Interface mutants of a minibinder against small ribosomal subunit protein uS9

A phenylalanine on a strand of small ribosomal subunit protein uS9 marked the target site, offering an aromatic ring on a surface rich in lysine and arginine. All structures and outcomes described here were computed, and none was measured experimentally.

Target sequence: MPSKGPLQSVQVFGRKKTATAVAHCKRGNGLIKVNGRPLEMIEPRTLQYKLLEPVLLLGKERFAGVDIRVRVKGGGHVAQIYAIRQSISKALVAYYQKYVDEASKKEIKDILIQYDRTLLVADPRRCESKKFGGPGARARYQKSYR

Starting binder, 94 residues: PHFSPETKNLFETVWEMVLMVVAENQEDDPDAEYAKLKKNSPELKRELMKFLRKKAASMSVDEFEAFVIGVMTRAQEAADKGMSLEEVIKLLVQ

Predicted complex (target, then binder):
């Protein structure tokens, strides 16, 4: 019945080390899935609370109007969890910025950053694999790596 | 050209997003449609990968990341029009 017209949607990605999570967030009914599974079933369960942090911090009400699907690849289990949580957080912020209003987006962003800025920002430094030569960007001949 | 693991992951990320946006617009079970498209479309994946590698080799990494965001936006717009996976890929690589 409600066929979609132009659906309100955004796409973002989150990253941690070599793990990359892509999230598609659209207007919906509060669904969150990762790799086709409900968020609550993602392993390892000892880190399930990390995945739930954006939902717990912001409340289910802020997620009730969206469906978020995440696909994650690469990295290890811990890195994937962090990539997923970042992608979910970024997806909601981007959705609110594009389709709701700036004040609501700022409120959400401030709550997430105050709790743990890695929910929205990649590692403060890309250095923790210890001096990688190439920080994704290029920067190589602008850096004194040689 | 040899690409960093992060850049190679970005190639895979574009493919995953294209599959997701097409699957979300096509069926009442997006997870099943995603799996079907992923399994049945290796030639389309190769076509997209060839295109992405060519673009990545012709620009800086920062430029490529911005380019990828544009590709994902174009893929979403095409999928919103009801284009099939093949049609979306053809549009993206031209």
């Amino acid at each position: 019945m409600p066929s979609k017209g132009p659906l309100q949607s955004v796409q973002v990605f989150g990253r941690k080390k070599t793990a990359t999570a892509v999230a598609h967030c659209k207007r919906g009914n509060g669904l969150i899935k990762v790799n086709g599974r409900p968020l609550e079933m993602i392993e390892p369960r000892t880190l399930q609370y990390k995945l739930l942090e954006p939902v717990l911090l912001l409340g289910k009400e802020r997620f009730a109007g969206v469906d978020i699907r995440v696909r994650v690849k690469g990295g290890g289990h811990v890195a994937q969890i962090y990539a997923i949580r970042q992608s979910i957080s970024k997806a909601l912020v981007a959705y609110y910025q594009k389709y709701v209003d700036e004040a609501s987006k700022k409120e959400i962003k401030d709550i997430l950053i105050q709790y743990d800025r890695t929910l929205l920002v990649a590692d403060p430094r890309r250095c923790e694999s210890k001096k990688f030569g190439g920080p994704g960007a290029r920067a190589r001949y602008q850096k004194s790596y040689r | 050209p040899h690409f960093s693991p992060e850049t190679k992951n970005l190639f895979e990320t574009v493919w995953e997003m294209v599959l997701m946006v097409v699957a979300e617009n096509q069926e009442d079970d997006p997870d099943a449609e995603y799996a079907k498209l992923k399994k049945n479309s290796p030639e389309l994946k190769r076509e997209l990968m060839k295109f992405l590698r060519k673009k990545a080799a012709s620009m800086s990494v920062d430029e490529f990341e911005a380019f990828v965001i544009g590709v994902m936006t174009r893929a979403q717009e095409a999928a919103d029009k009801g284009m099939s996976l093949e049609e979306v890929i053809k549009l993206l690589v031209q």

In the starting complex, binder Leu10 and Met72 lay against that ring, target Phe13, while binder Thr13 and Met17 met target Val22. The binder's Glu16, Glu24, Asp31 and Glu65 formed salt bridges with the surrounding basic residues. Each mutant was made from the best design so far and compared with it.

The mutation p.Glu27Ser replaced a binder loop glutamate that had no lasting contact with the target. The model suggested that it did not appreciably affect recognition, and the starting design was retained. Serine also found no partner, and the small packing shifts elsewhere had no evident net effect.

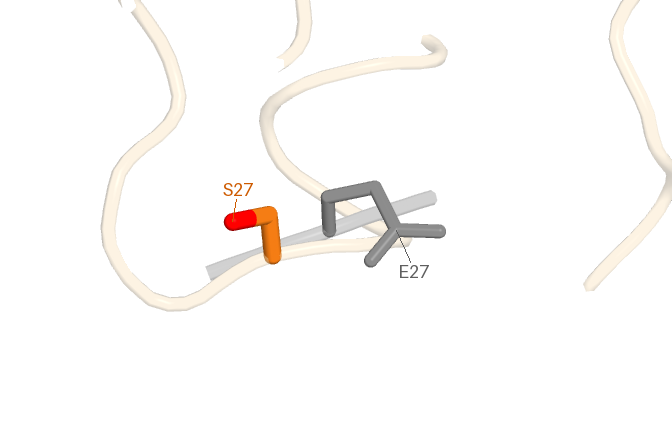
Binder mutation p.Glu27Ser, with the old side chain gray and the new one orange; target residues, otherwise blue, were too distant to draw. Dashes in these pictures mark polar contacts in a single prediction; the text goes by what most predictions agree on, which may be fewer bonds.

In binder helix 1, p.Thr13Leu replaced a threonine that rested on target Thr20 and Val22. The modelled complex seemed more tightly bound, and the mutation was carried forward. Leucine kept both contacts and also reached target Arg71, Val72 and Lys73, although binder Asn9 lost its hydrogen bond to the target Thr18 backbone. The longer, nonpolar side chain probably covered the strands better, including the aliphatic stems of the basic residues.

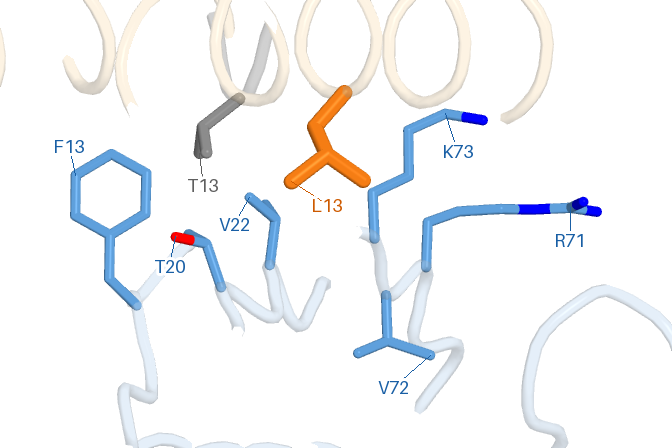
Binder mutation p.Thr13Leu with target Phe13, Thr20, Val22, Arg71, Val72 and Lys73.

One helical turn along, p.Met17Gln altered a binder methionine that now lay against target Val22, Ala23 and His24. The predicted change in binding was a decrease, so methionine stayed. Glutamine only grazed target Val22, His24, Arg69 and Arg71. Despite its similar length, its polar amide was presumably a poor substitute for the thioether in nonpolar packing.

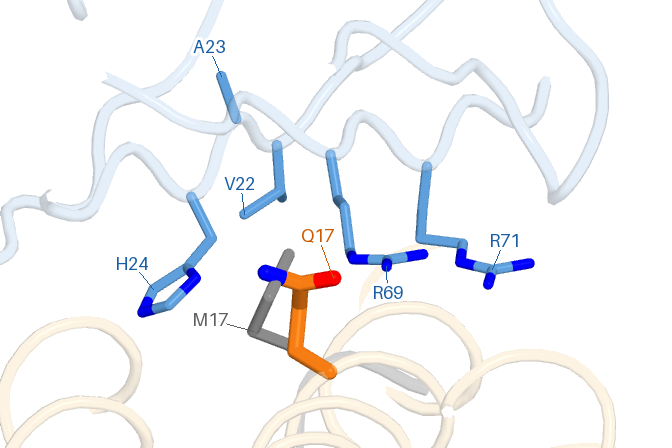
Binder mutation p.Met17Gln with target Val22, Ala23, His24, Arg69 and Arg71.

In binder helix 4, p.Val68Ala shortened a valine in contact with target Phe13. Against the best design so far, predicted binding was stronger, and the mutation was kept. Alanine still met the ring, suggesting that a methyl group sufficed and fitted more comfortably than a branched side chain.

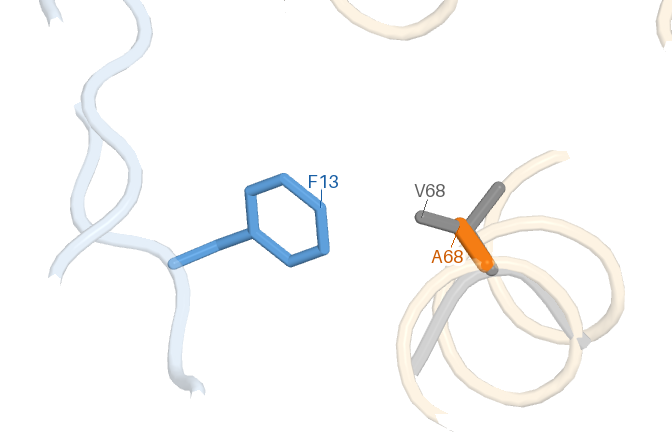
Binder mutation p.Val68Ala beside target Phe13.

The mutation p.Leu13Val shortened the binder leucine that spanned target Thr20, Ala21, Val22, Arg71, Val72 and Lys73. Given this change, the model expected diminished binding, and leucine was retained. Valine held only target Val22 and Lys73. Like the original threonine, it was short and β-branched, so reach seemed to matter here beyond nonpolar character alone.

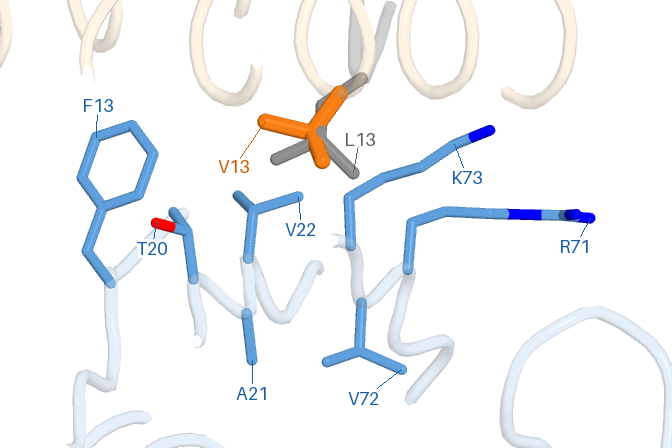
Binder mutation p.Leu13Val with target Phe13, Thr20 to Val22, and Arg71 to Lys73.

In binder helix 4, p.Glu77Asp trimmed a glutamate with no persistent target partner. The model suggested that affinity remained about where it had been, and the mutation was set aside. Aspartate preserved the charge and merely brushed target Pro6, apparently too lightly to matter.

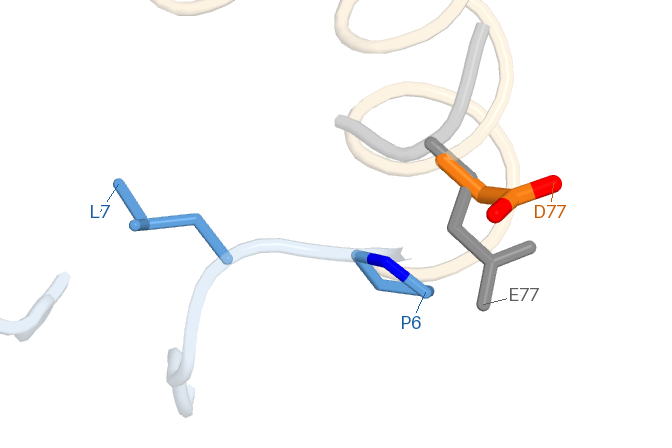
Binder mutation p.Glu77Asp with target Pro6 and Leu7.

The mutation p.Phe51Met exchanged a phenylalanine in binder helix 3 that did not steadily engage the target. Predicted recognition was essentially unaffected, and phenylalanine stayed. Methionine likewise made no stable contact, consistent with a tolerated exchange of hydrophobic residues away from the interface.

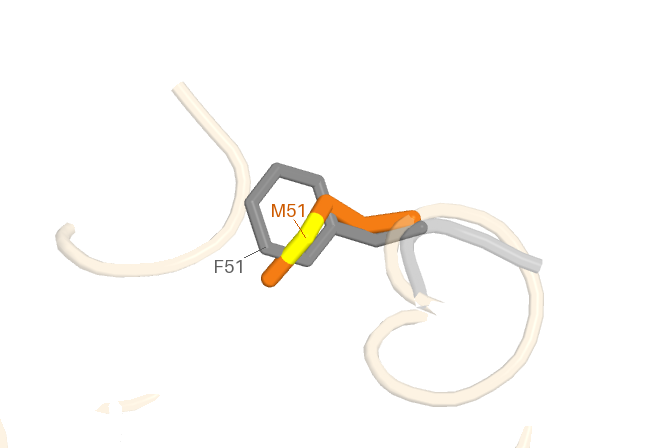
Binder mutation p.Phe51Met, with no target residue near enough to draw.

In binder helix 4, p.Met72Thr replaced a methionine lying across target Gln11, Phe13 and Val22. The modelled complex seemed more loosely bound, and the mutant was dropped. Threonine made only marginal contact with target Gln11. Binder Asn9 regained its hydrogen bond to the target Thr18 backbone, but this apparently did not compensate for the lost packing.

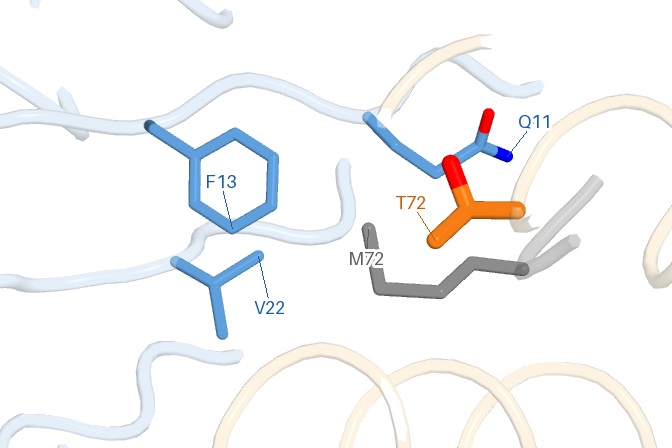
Binder mutation p.Met72Thr with target Gln11, Phe13 and Val22.

At the same binder position, p.Met72Gly removed the methionine side chain that touched target Gln11, Phe13 and Val22. The predicted change in binding was a large increase, and this mutant became the best design so far. Glycine itself scarcely reached target Gln11, but contacts shifted along binder helix 1: Pro5 met target Thr18, Asn9 hydrogen-bonded to that residue's backbone, and Leu10 met target Thr20. Binder Leu13 lost target Val72, and binder Met17 and Gln76 lost target His24. Removing the side chain altogether may have let the helices settle into a better position, whereas threonine may have sacrificed methionine's packing while remaining too bulky to permit that adjustment.

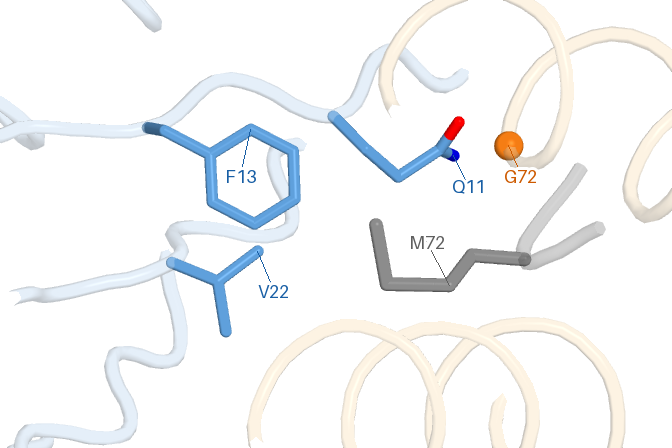
Binder mutation p.Met72Gly with target Gln11, Phe13 and Val22.

The mutation p.Met17Ile changed the binder methionine that by then rested on target Gln11, Phe13 and Val22. Relative to the best design so far, predicted binding was far weaker, and methionine was retained. Isoleucine touched the same residues, and binder Leu13 gained target Phe13. However, the salt bridges from binder Glu16 to target Lys73 and binder Glu65 to target Lys90 disappeared, as did packing between binder Val21 and target Gln11. Branching near the backbone may have disturbed the seating of the binder. Together with the glutamine mutant, this suggested a need for both flexibility and hydrophobicity.

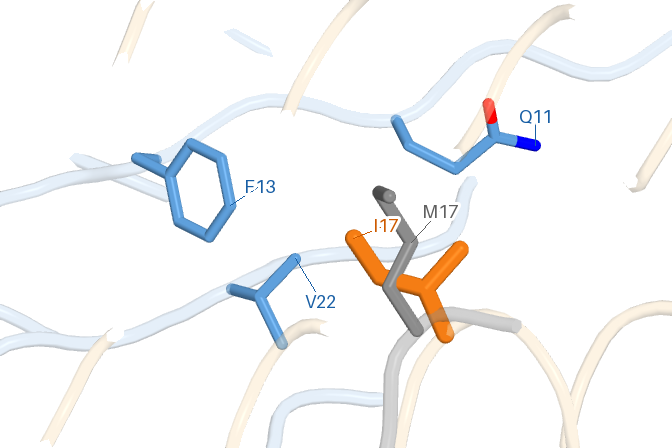
Binder mutation p.Met17Ile with target Gln11, Phe13 and Val22.

The binder loop mutation p.Glu27Ser recurred in this background, where the glutamate lightly touched target Lys4. The model expected essentially unaltered binding, and the mutation was not adopted. Serine formed a backbone hydrogen bond with target Lys4, binder Asp28 formed a salt bridge with that lysine, and binder Asn25 hydrogen-bonded to the target Gly5 backbone. These additions did not explain the neutral result, although exposed polar contacts often contribute little.

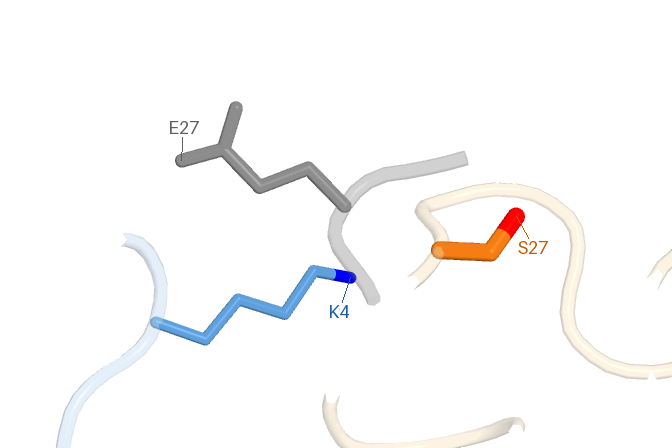
Binder mutation p.Glu27Ser near target Lys4, with the old binder superimposed on the new pose.

The mutation p.Glu27Tyr put an aromatic ring in place of the same binder glutamate beside target Lys4. Computed affinity stayed about where it had been, and glutamate was kept. Tyrosine also only skimmed the lysine, suggesting that this peripheral position was fairly indifferent to size and charge.

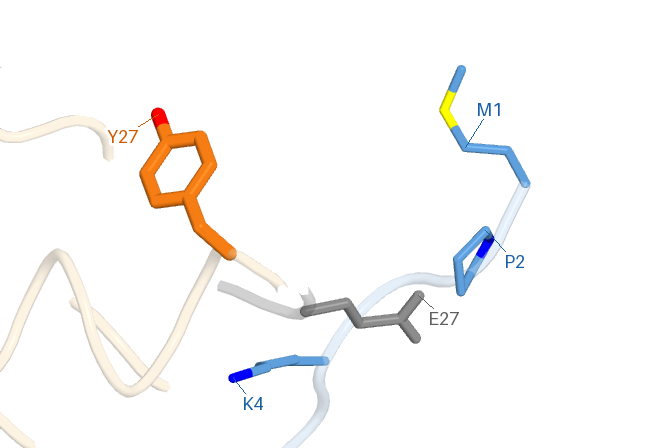
Binder mutation p.Glu27Tyr with target Met1, Pro2 and Lys4.

In binder helix 4, p.Gln76Pro replaced a glutamine that hydrogen-bonded to the backbone of target Leu7 and Ser9 and to the side chains of target Ser9, Gln11 and Tyr99. The model suggested that this greatly hindered recognition, and glutamine stayed. Proline made only faint contact with target Ser9 and Gln11. Binder Pro5, Met17 and Val21 lost their packing against target Thr18, Phe13 and Gln11, respectively, although binder Glu6 gained a salt bridge to target Arg126. Loss of the hydrogen bonds and distortion of the helix by proline were both plausible causes, which this mutant could not separate.

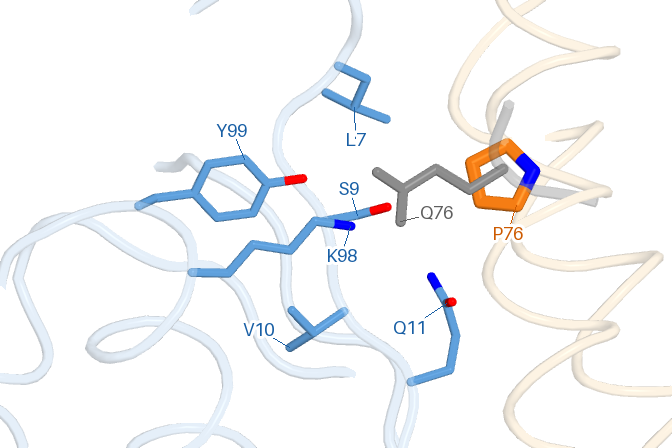
Binder mutation p.Gln76Pro with target Leu7, Ser9, Val10, Gln11, Lys98 and Tyr99.

Also in binder helix 4, p.Ile69Val shortened an isoleucine bordering target Phe13. The modelled complex seemed about as tightly bound, and isoleucine was retained. Valine still met the ring, which probably sufficed, although binder Pro30 and Gln76 lost packing against target Arg69 and Ser9, respectively.

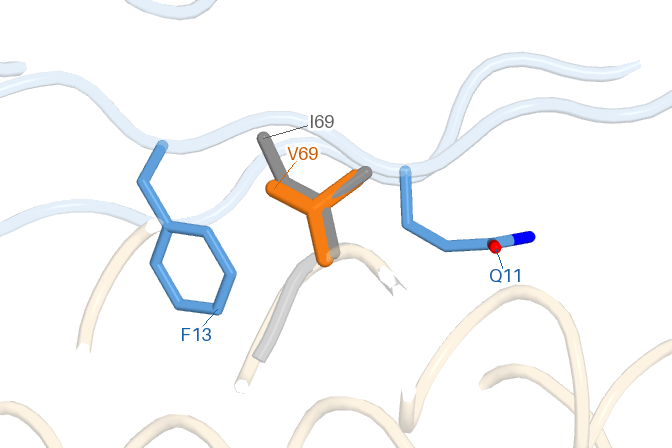
Binder mutation p.Ile69Val with target Gln11 and Phe13.

In binder helix 2, p.Tyr34Phe removed the hydroxyl from a tyrosine lying against target Arg71. The predicted change in binding was negligible, and tyrosine stayed. Phenylalanine preserved the contact, implying that the ring provided it. Elsewhere, binder Leu13 regained target Val72, binder Lys38 approached the like-charged target Arg71, and binder Gln76 lost hydrogen bonds to target Tyr99 and the Ser9 backbone.

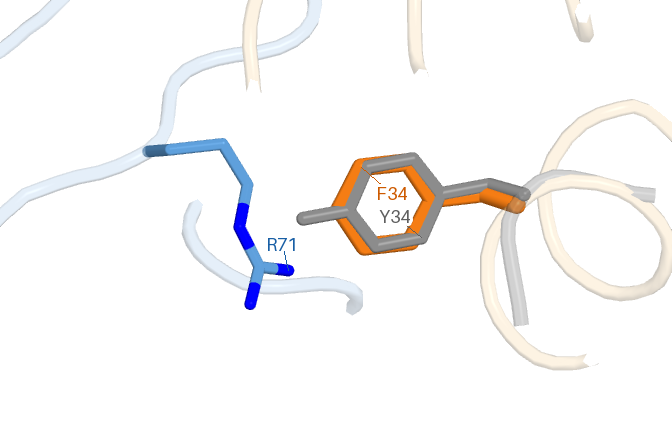
Binder mutation p.Tyr34Phe beside target Arg71.

In binder helix 1, p.Asn25Ser replaced an asparagine in glancing contact with target Leu7. Compared with the best design so far, predicted binding was roughly equivalent, and the mutation was not kept. Serine touched the leucine just as lightly, and binder Asp80 lost its hydrogen bond to that residue's backbone. Either small polar side chain appeared acceptable at this edge.

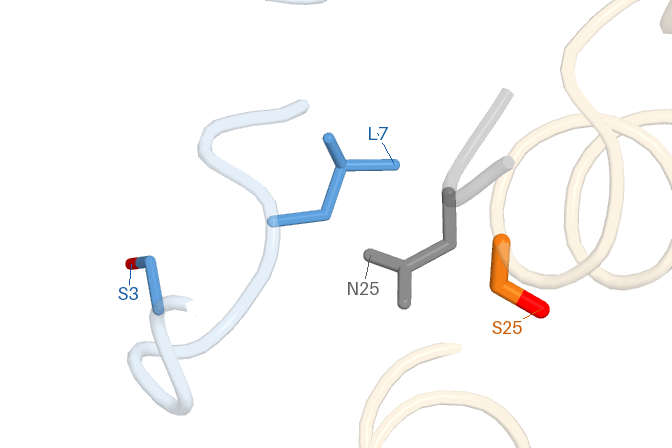
Binder mutation p.Asn25Ser with target Ser3 and Leu7.

The best design overall was p.Thr13Leu + p.Val68Ala + p.Met72Gly. It ranked far above the starting design in the predictions, and its interface was modelled with confidence.

Final binder sequence: PHFSPETKNLFELVWEMVLMVVAENQEDDPDAEYAKLKKNSPELKRELMKFLRKKAASMSVDEFEAFAIGVGTRAQEAADKGMSLEEVIKLLVQ

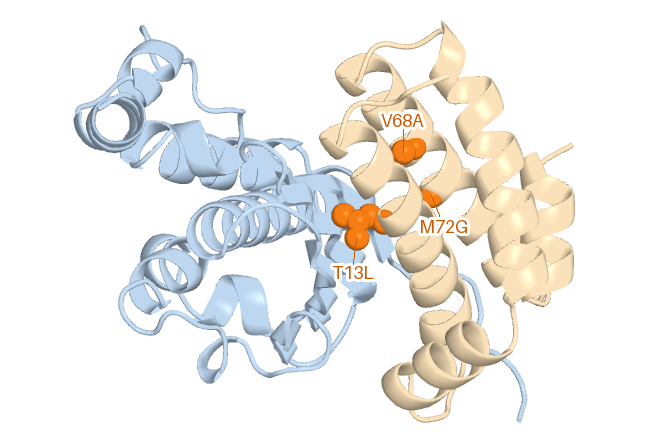
The whole final complex, with the target pale blue, the binder pale orange and the side chains that differed from the start shown as orange spheres.

Overall, the predictions favored a binder that laid helices 1 and 4 over target Phe13 and Val22, with long nonpolar side chains on the former and small residues at two positions on the latter. In the binder, this meant leucine for reach at position 13, flexible methionine at 17, alanine at 68 and glycine at 72, with Leu10 and either isoleucine or valine at 69 bordering the target ring. Around this core, the preferred design kept Gln76 for hydrogen bonds near target Ser9 and Gln11, and an aromatic residue at 34 against target Arg71. Acidic binder residues at 16, 24, 31, 62 and 65 paired with the target's basic side chains, though none was mutated, while positions 25, 27, 51 and 77 tolerated the changes tried. The predictions disfavored β-branched residues at binder positions 13, 17 and 72, a polar amide at 17, and proline at 76.